# Editing a minibinder against an Alteromonas thioesterase

The target was a thioesterase from Alteromonas, or possibly one domain of it. The binding site lay mostly on β-strands, with some residues in adjoining loops.

Target sequence: MFEMDLTVRISETVLAGHVSNTVLAVWFEEGRTPLYKEVLPELSQSGWPIILANYSVNFHAELFLGKPVQLKTSVKRIGNSSFETYQEAWQDGKLCASGSTVQVYFNYQTGKSEALPEATRQGLMKHLTENAG

The starting design was a helical minibinder of 67 residues: SRIERNLRIAAREAGGGEAKFREYKRIFDSYVEVRGEKPAKAVFEELIKDYSLAEVMEMMENYLRNQ

The two are predicted to dock like this:
């Protein structure tokens, strides 16, 4: 599991004083980067050798300025050519948002999915949580 | 095609007929327009290995809504 601390920016809040809903997708994307650096081949001109198949965000409570946000990132499922990540945003000991993202290992030259390299599969397994599902 | 065969199966599993198939075809065609044919096909074909056809159709719709 990866953990990342964030400071809420004023620009990320709405007039009501809470974090805008669209900010969570950005935070969760940033929170996946350490996992990608650990498990994927080097970043190319096409980006990571993955294509994002889907993501979702669920909101459980509002997030505010003045307290740090902790992101948690784990692996929910490992397929043949794909994996699913699960993420949480916590503030002041409260689960405020959760989300999942499905990535497919993808060869941009052939336009086809490829089996996860063995090293990638082993790296993902280190963060796999059976209960995250 | 294999894609169209799976879309027809998905429509039947959803309890629909030709109208449901045309809806799913429209969703897939929009997905192709956004992603390109090769990436769209690769994502669809991989997802149906691990998810139900209903789940895959919902994922495609959700992806389009997030664009």
């Amino acid at each position: 599991m990866f953990e990342m601390d964030l400071t809420v920016r004023i620009s990320e809040t709405v007039l009501a004083g809470h974090v805008s809903n669209t900010v969570l997708a950005v935070w969760f994307e940033e929170g996946r980067t350490p996992l990608y650096k650990e498990v994927l081949p080097e970043l190319s001109q096409s980006g990571w050798p993955i294509i994002l198949a889907n993501y979702s965000v669920n909101f459980h409570a509002e997030l505010f300025l003045g307290k740090p946000v902790q992101l948690k990132t784990s692996v929910k499922r490992i397929g043949n050519s794909s994996f699913e990540t699960y993420q949480e945003a916590w503030q002041d000991g409260k689960l405020c948002a959760s989300g999942s993202t499905v990535q497919v290992y993808f060869n941009y030259q052939t336009g086809k999915s490829e089996a996860l390299p063995e090293a990638t599969r082993q790296g993902l397994m280190k963060h796999l949580t059976e209960n995250a599902g | 095609s294999r894609i169209e065969r799976n879309l027809r199966i998905a429509a039947r599993e959803a309890g629909g007929g030709e109208a449901k198939f045309r809806e799913y075809k429209r969703i897939f065609d929009s997905y192709v327009e956004v992603r390109g044919e090769k990436p769209a096909k690769a994502v669809f074909e991989e997802l149906i290995k691990d998810y139900s056809l209903a789940e895959v159709m919902e994922m495609m719709e959700n992806y389009l809504r997030n664009q």

All structures and binding outcomes here came from computation, and none was measured. Each variant was built from and compared with the template, the best design at that point.

## 1. Val32→Ile

Val32, in the binder's helix 2, had no consistent contact with the target. The isoleucine variant scored above the start and became the template. Ile32 made no steady contact either, so the interface did not explain the gain.

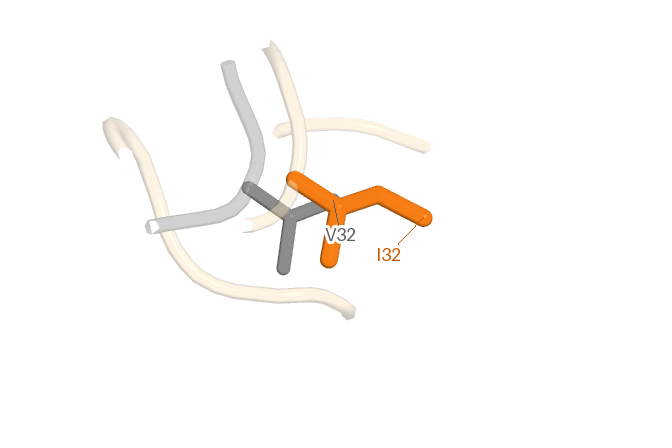
Val32→Ile, with the old side chain gray and the new one orange; target residues, blue in other close-ups, are too distant to appear. These views use one predicted model apiece and draw its polar contacts as dashes; the text goes by what most predictions agree on, which may be fewer bonds.

## 2. Arg35→Leu

The binder's Arg35, also in helix 2, rested against target Ile51 and hydrogen-bonded to the backbone of target Leu52. Leucine was predicted to bind better and was kept.

Leu35 only grazed Ile51, but binder Tyr31 and Glu46 gained hydrogen bonds to the target backbone at Ala53 and Ser82, respectively. The long, charged arginine may have cost more than its contacts returned.

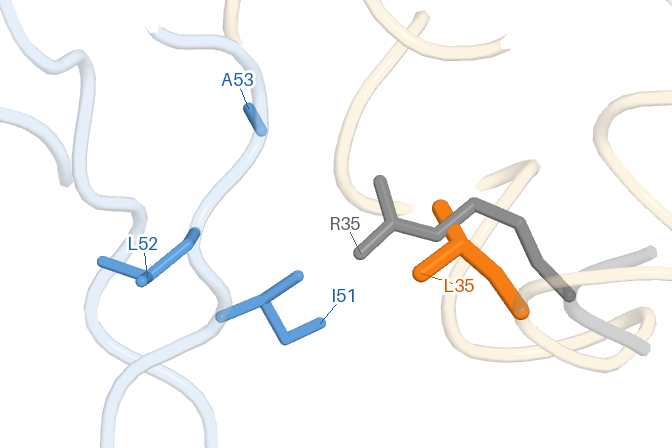
Arg35→Leu beside target Ile51, Leu52 and Ala53.

## 3. Ala42→Val

In the binder's helix 3, Ala42 lay against target Phe106. Valine brought a predicted loss, so alanine stayed.

Val42 also reached target Ser113, but binder Pro39 left Phe106, and binder Glu46 lost its bonds to the backbone of target Ser81 and Ser82. The added bulk probably shifted the helix.

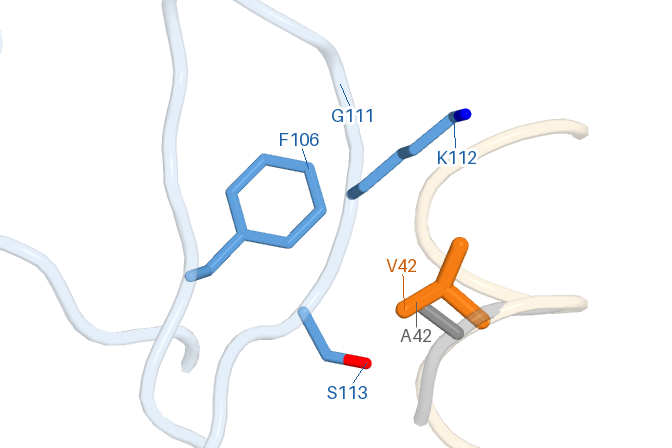
Ala42→Val with target Phe106, Gly111, Lys112 and Ser113.

## 4. Tyr31→Trp

From helix 2, binder Tyr31 hydrogen-bonded to the backbone of target Ala53. The tryptophan variant scored far below the template.

Trp31 hardly reached that alanine, and binder Glu46 lost its bonds to target Ser82. The larger ring apparently could not stand in for a hydroxyl aimed at the strand's backbone.

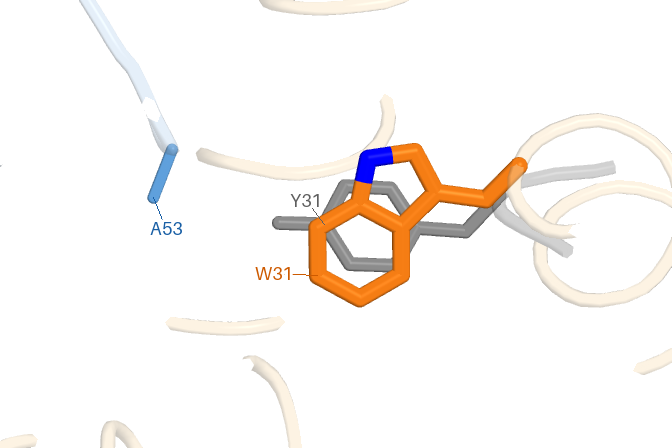
Tyr31→Trp next to target Ala53.

## 5. Gly17→Asp

Gly17 sat in a binder loop with no lasting target contact. Aspartate was predicted to be tolerated, scoring about the same, and the template was left unchanged. Asp17 also stayed off the target, which probably explained the indifference.

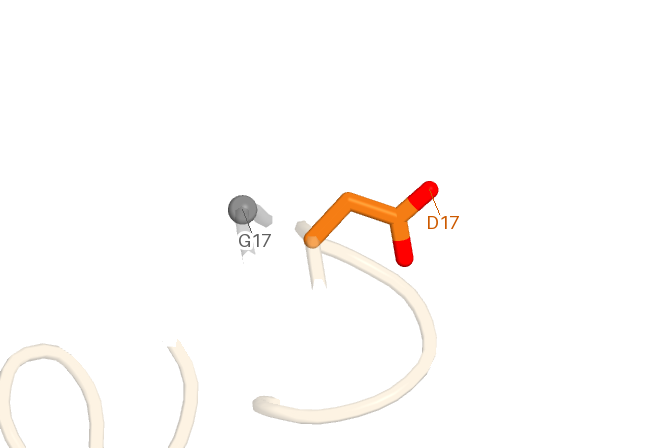
Gly17→Asp, with no target residue near enough to draw.

## 6. Tyr51→His

The binder's loop residue Tyr51 leaned on target Arg77 and hydrogen-bonded to target Glu84. Histidine was predicted to be very damaging.

His51 held neither partner, and the backbone of binder Asp50 lost its bond to Arg77. The shorter side chain likely could not span the gap to these charged residues.

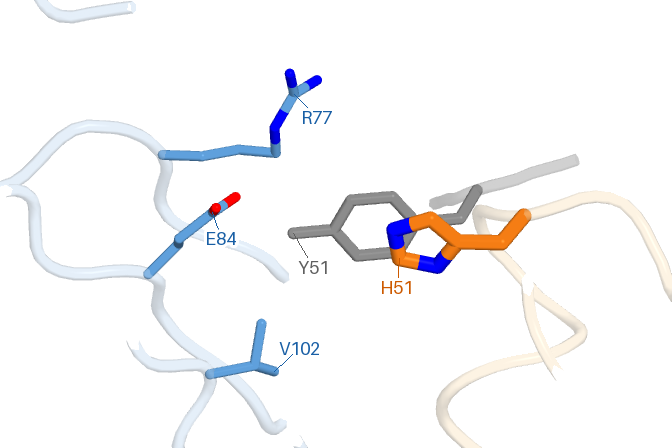
Tyr51→His with target Arg77, Glu84 and Val102.

## 7. Lys38→Ile

Lys38, in the binder's helix 3, touched target Gly111. The edit produced a large predicted loss.

Ile38 still touched Gly111, so the local contact offered no explanation. Farther along the helix, binder Glu46 lost its hold on target Ser82, perhaps reflecting a change in how the helix sat.

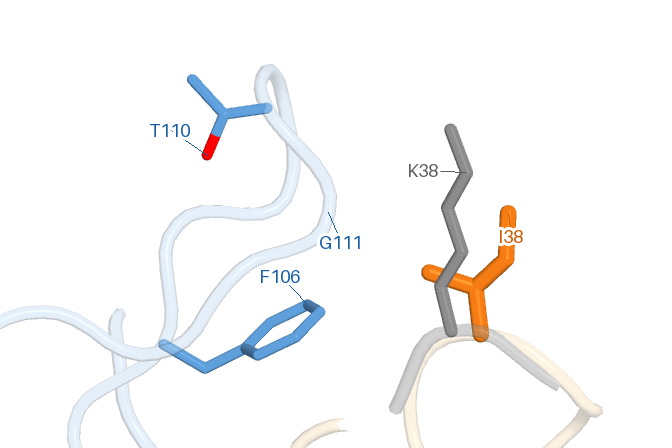
Lys38→Ile near target Phe106, Thr110 and Gly111.

## 8. Leu53→Ala

The binder's Leu53, in helix 4, made no stable contact with the target. Alanine was predicted to be advantageous and joined the template.

The new residue made none either, but binder Leu47 now met target Val102, and binder Tyr51 hydrogen-bonded to target Arg77. Removing bulk may have let nearby residues settle against the site.

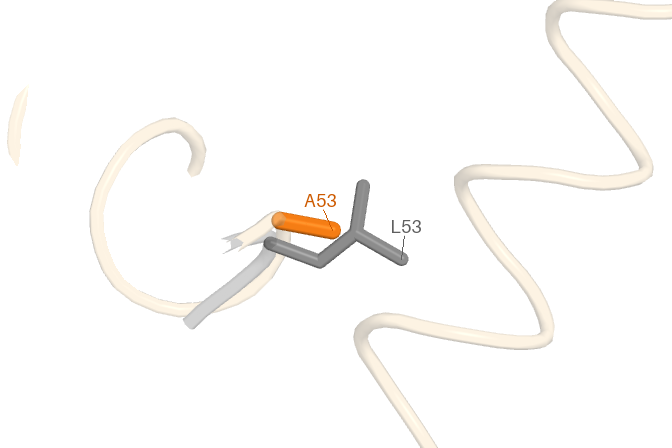
Leu53→Ala, with no target residue within drawing range.

## 9. Ala42→Tyr

Binder Ala42, whose methyl group met target Phe106, was replaced with tyrosine. This variant was predicted to bind far worse.

Tyr42 spread across target Val104, Tyr105, Phe106 and Ser113 and bonded to the Tyr105 backbone. However, binder Lys38 came off target Gly111, and binder Pro39 off Phe106. As with valine, a larger residue seemed to win contacts by displacing its neighbors.

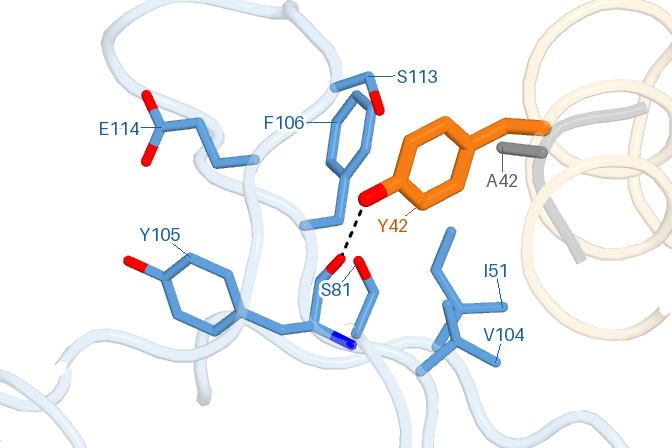
Ala42→Tyr among target Val104, Tyr105, Phe106 and Ser113.

## 10. Tyr63→Ile

In helix 4, binder Tyr63 lay along target Leu52, Ala53 and Asn54, its backbone hydrogen-bonded to Asn54. The isoleucine variant scored below the template.

Ile63 touched target Ala53, Asn54 and Tyr55 without that bond, and binder Tyr31 lost its bond to the same strand. A flat ring probably covered this stretch better than a branched chain.

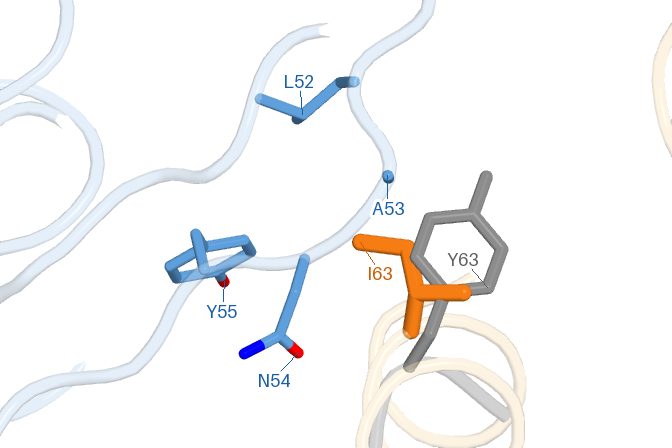
Tyr63→Ile along target Leu52 to Tyr55.

## 11. Asn66→Val

Near the binder's C-terminus, Asn66 contacted target Tyr55 and hydrogen-bonded to its backbone. Valine was predicted to bind worse.

Val66 preserved the packing but had no polar side-chain group to make the bond, the likely cause of the loss.

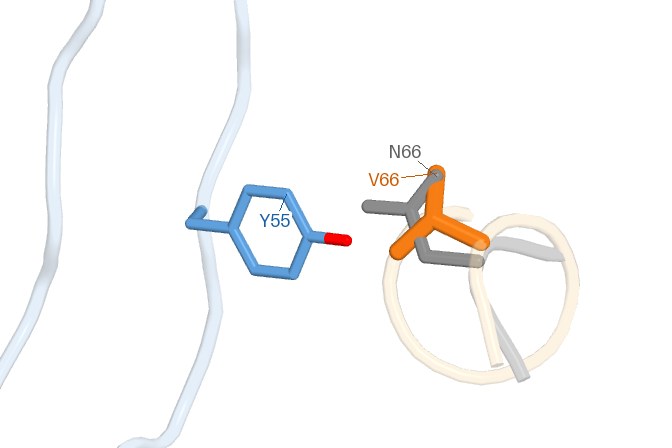
Asn66→Val beside target Tyr55.

## 12. Glu46→Leu

From helix 3, binder Glu46 hydrogen-bonded to the backbone of target Asn80, Ser81 and Ser82 and to the Ser82 side chain, and also touched target Val104. Leucine scored far below the template.

The variant could not be placed reliably on the target, so its contacts were uncertain. A carboxylate suits a cluster of backbone NH and hydroxyl groups, and replacing it with hydrocarbon probably removed an anchor.

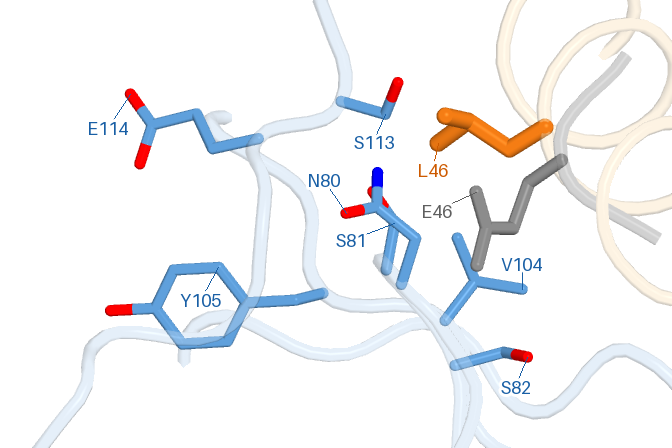
Glu46→Leu with target Asn80, Ser81, Ser82 and Val104.

## 13. Tyr63→Val

Binder Tyr63, which covered target Leu52 to Asn54, was changed to valine. The predicted loss was large.

Val63 only brushed the strand, binder Tyr31 lost its bond to target Ala53, and binder Asn66 let go of target Tyr55. Being smaller than isoleucine, valine presumably left more of the ring's space empty.

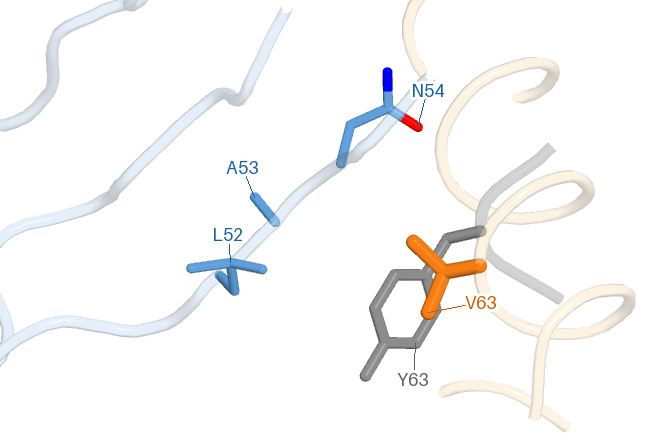
Tyr63→Val facing target Leu52, Ala53 and Asn54.

## 14. Glu46→Asp

This edit shortened binder Glu46, the partner of target Asn80 to Ser82, while keeping its charge. It was predicted to be damaging.

Asp46 touched only target Ser81 and made no hydrogen bonds there. Aspartate fared less badly than leucine, suggesting that the carboxylate helped but needed glutamate's reach.

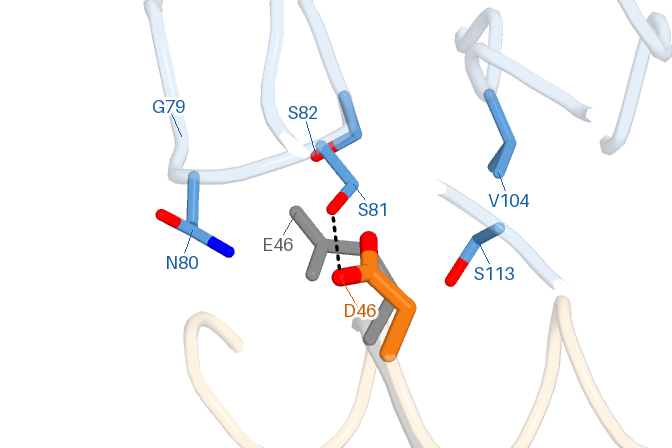
Glu46→Asp near target Asn80, Ser81, Ser82 and Val104.

## 15. Leu35→His

In the template, binder Leu35 rested on target Ile51. Histidine gave a predicted gain and was carried forward.

His35 kept that contact and restored the bond to the backbone of target Leu52, while binder Tyr63 and Asn66 gained contacts with target Tyr55. Histidine may have offered arginine's hydrogen bond without its length or full charge.

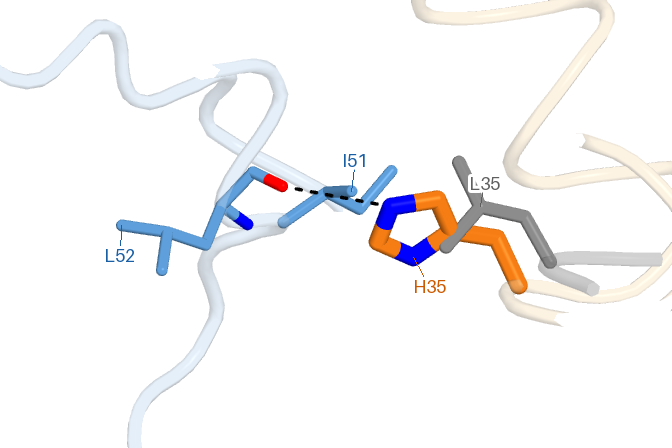
Leu35→His beside target Ile51 and Leu52.

## 16. Asn66→Asp

Binder Asn66 lay against target Tyr55, now bonding to it through side chain and backbone alike. With aspartate, the design was predicted to bind far worse.

Asp66 retained only the packing, and binder His35 and Glu46 also lost bonds to the target backbone. Like valine, aspartate lacks the amide's hydrogen-bond donor, and a negative charge near a backbone carbonyl may have added repulsion.

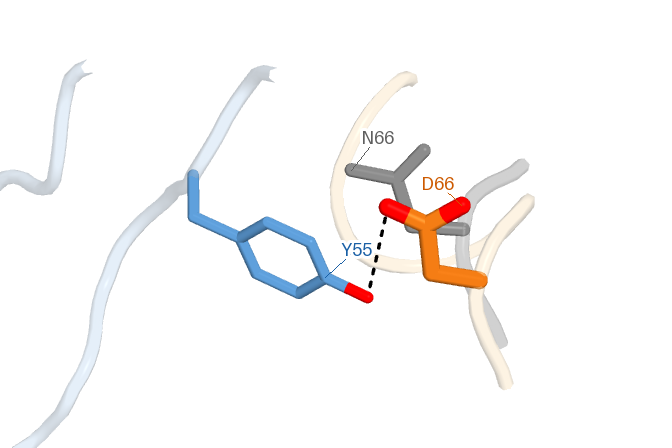
Asn66→Asp next to target Tyr55.

## 17. Leu47→Trp

Leu47, in the binder's helix 3, contacted target Val102. Tryptophan caused a large predicted loss.

Trp47 additionally reached target Ala53 and Asn54, but binder Met59 came off Asn54, and binder Glu46 and Tyr51 lost bonds to target Asn80 and Glu84, respectively. The bulky ring probably crowded the interface.

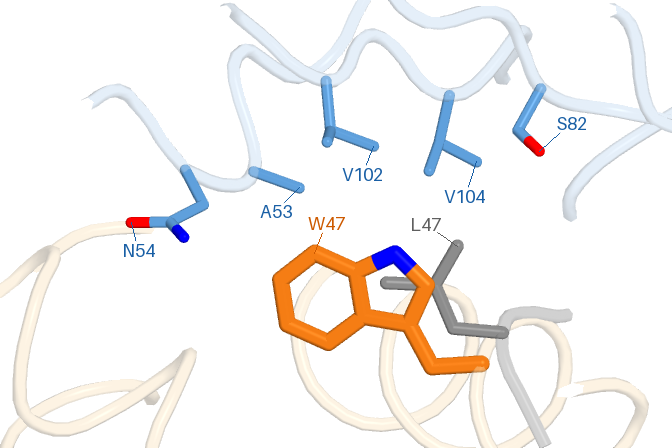
Leu47→Trp among target Ala53, Asn54, Val102 and Val104.

## 18. Tyr63→Trp

Binder Tyr63, now lying over target Ala53 to Tyr55, was given a larger ring. The variant scored below the template.

Trp63 bonded to the backbone of target Leu52, while binder His35 lost its own bond there and its contact with target Ile51. The new interaction seemed to come at histidine's expense.

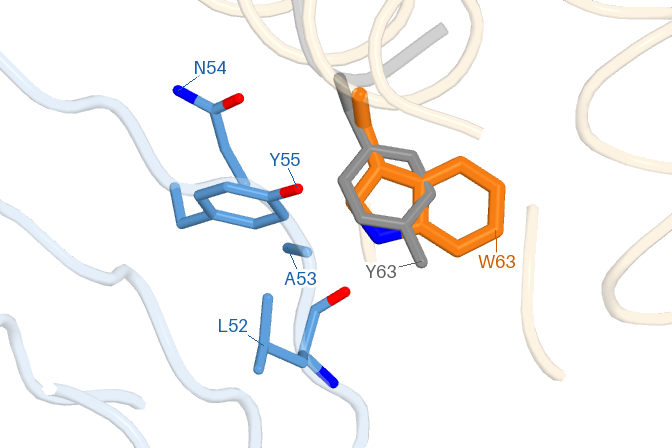
Tyr63→Trp along target Leu52 to Tyr55.

## The resulting design

The best design was variant 15, which differed from the start by Val32→Ile, Arg35→His and Leu53→Ala and was predicted to bind far better.

Final sequence: SRIERNLRIAAREAGGGEAKFREYKRIFDSYIEVHGEKPAKAVFEELIKDYSAAEVMEMMENYLRNQ

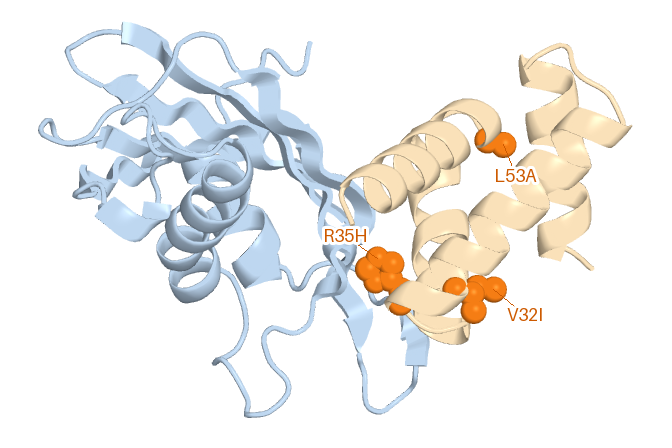
The final complex, with the target pale blue, the binder pale orange and side chains that differ from the start as orange spheres.

## What this target wants from a binder

The predictions favored polar groups placed to meet the target's backbone. Binder Tyr31, His35, Asn62 and Asn66 bonded along target Leu52 to Tyr55, with a compact polar ring preferred at 35 and a neutral amide at 66. Binder position 46 called for glutamate's charge and length to engage target Asn80 to Ser82. Tyrosine did best at binder position 51, reaching target Arg77 and Glu84, and at 63, covering the strand.

Modest nonpolar side chains, binder Pro39, Ala42, Val43 and Leu47, fitted the patch formed by target Ile51, Val102, Val104 and Phe106. Within the binder, the predictions argued against enlarging positions 42 or 47, resizing Tyr63, swapping Lys38 for isoleucine, or giving up the hydrogen bonds at 31, 46, 51 and 66. Extra contacts did not help when they displaced established ones, whereas edits off the interface, at 32 and 53, brought predicted gains.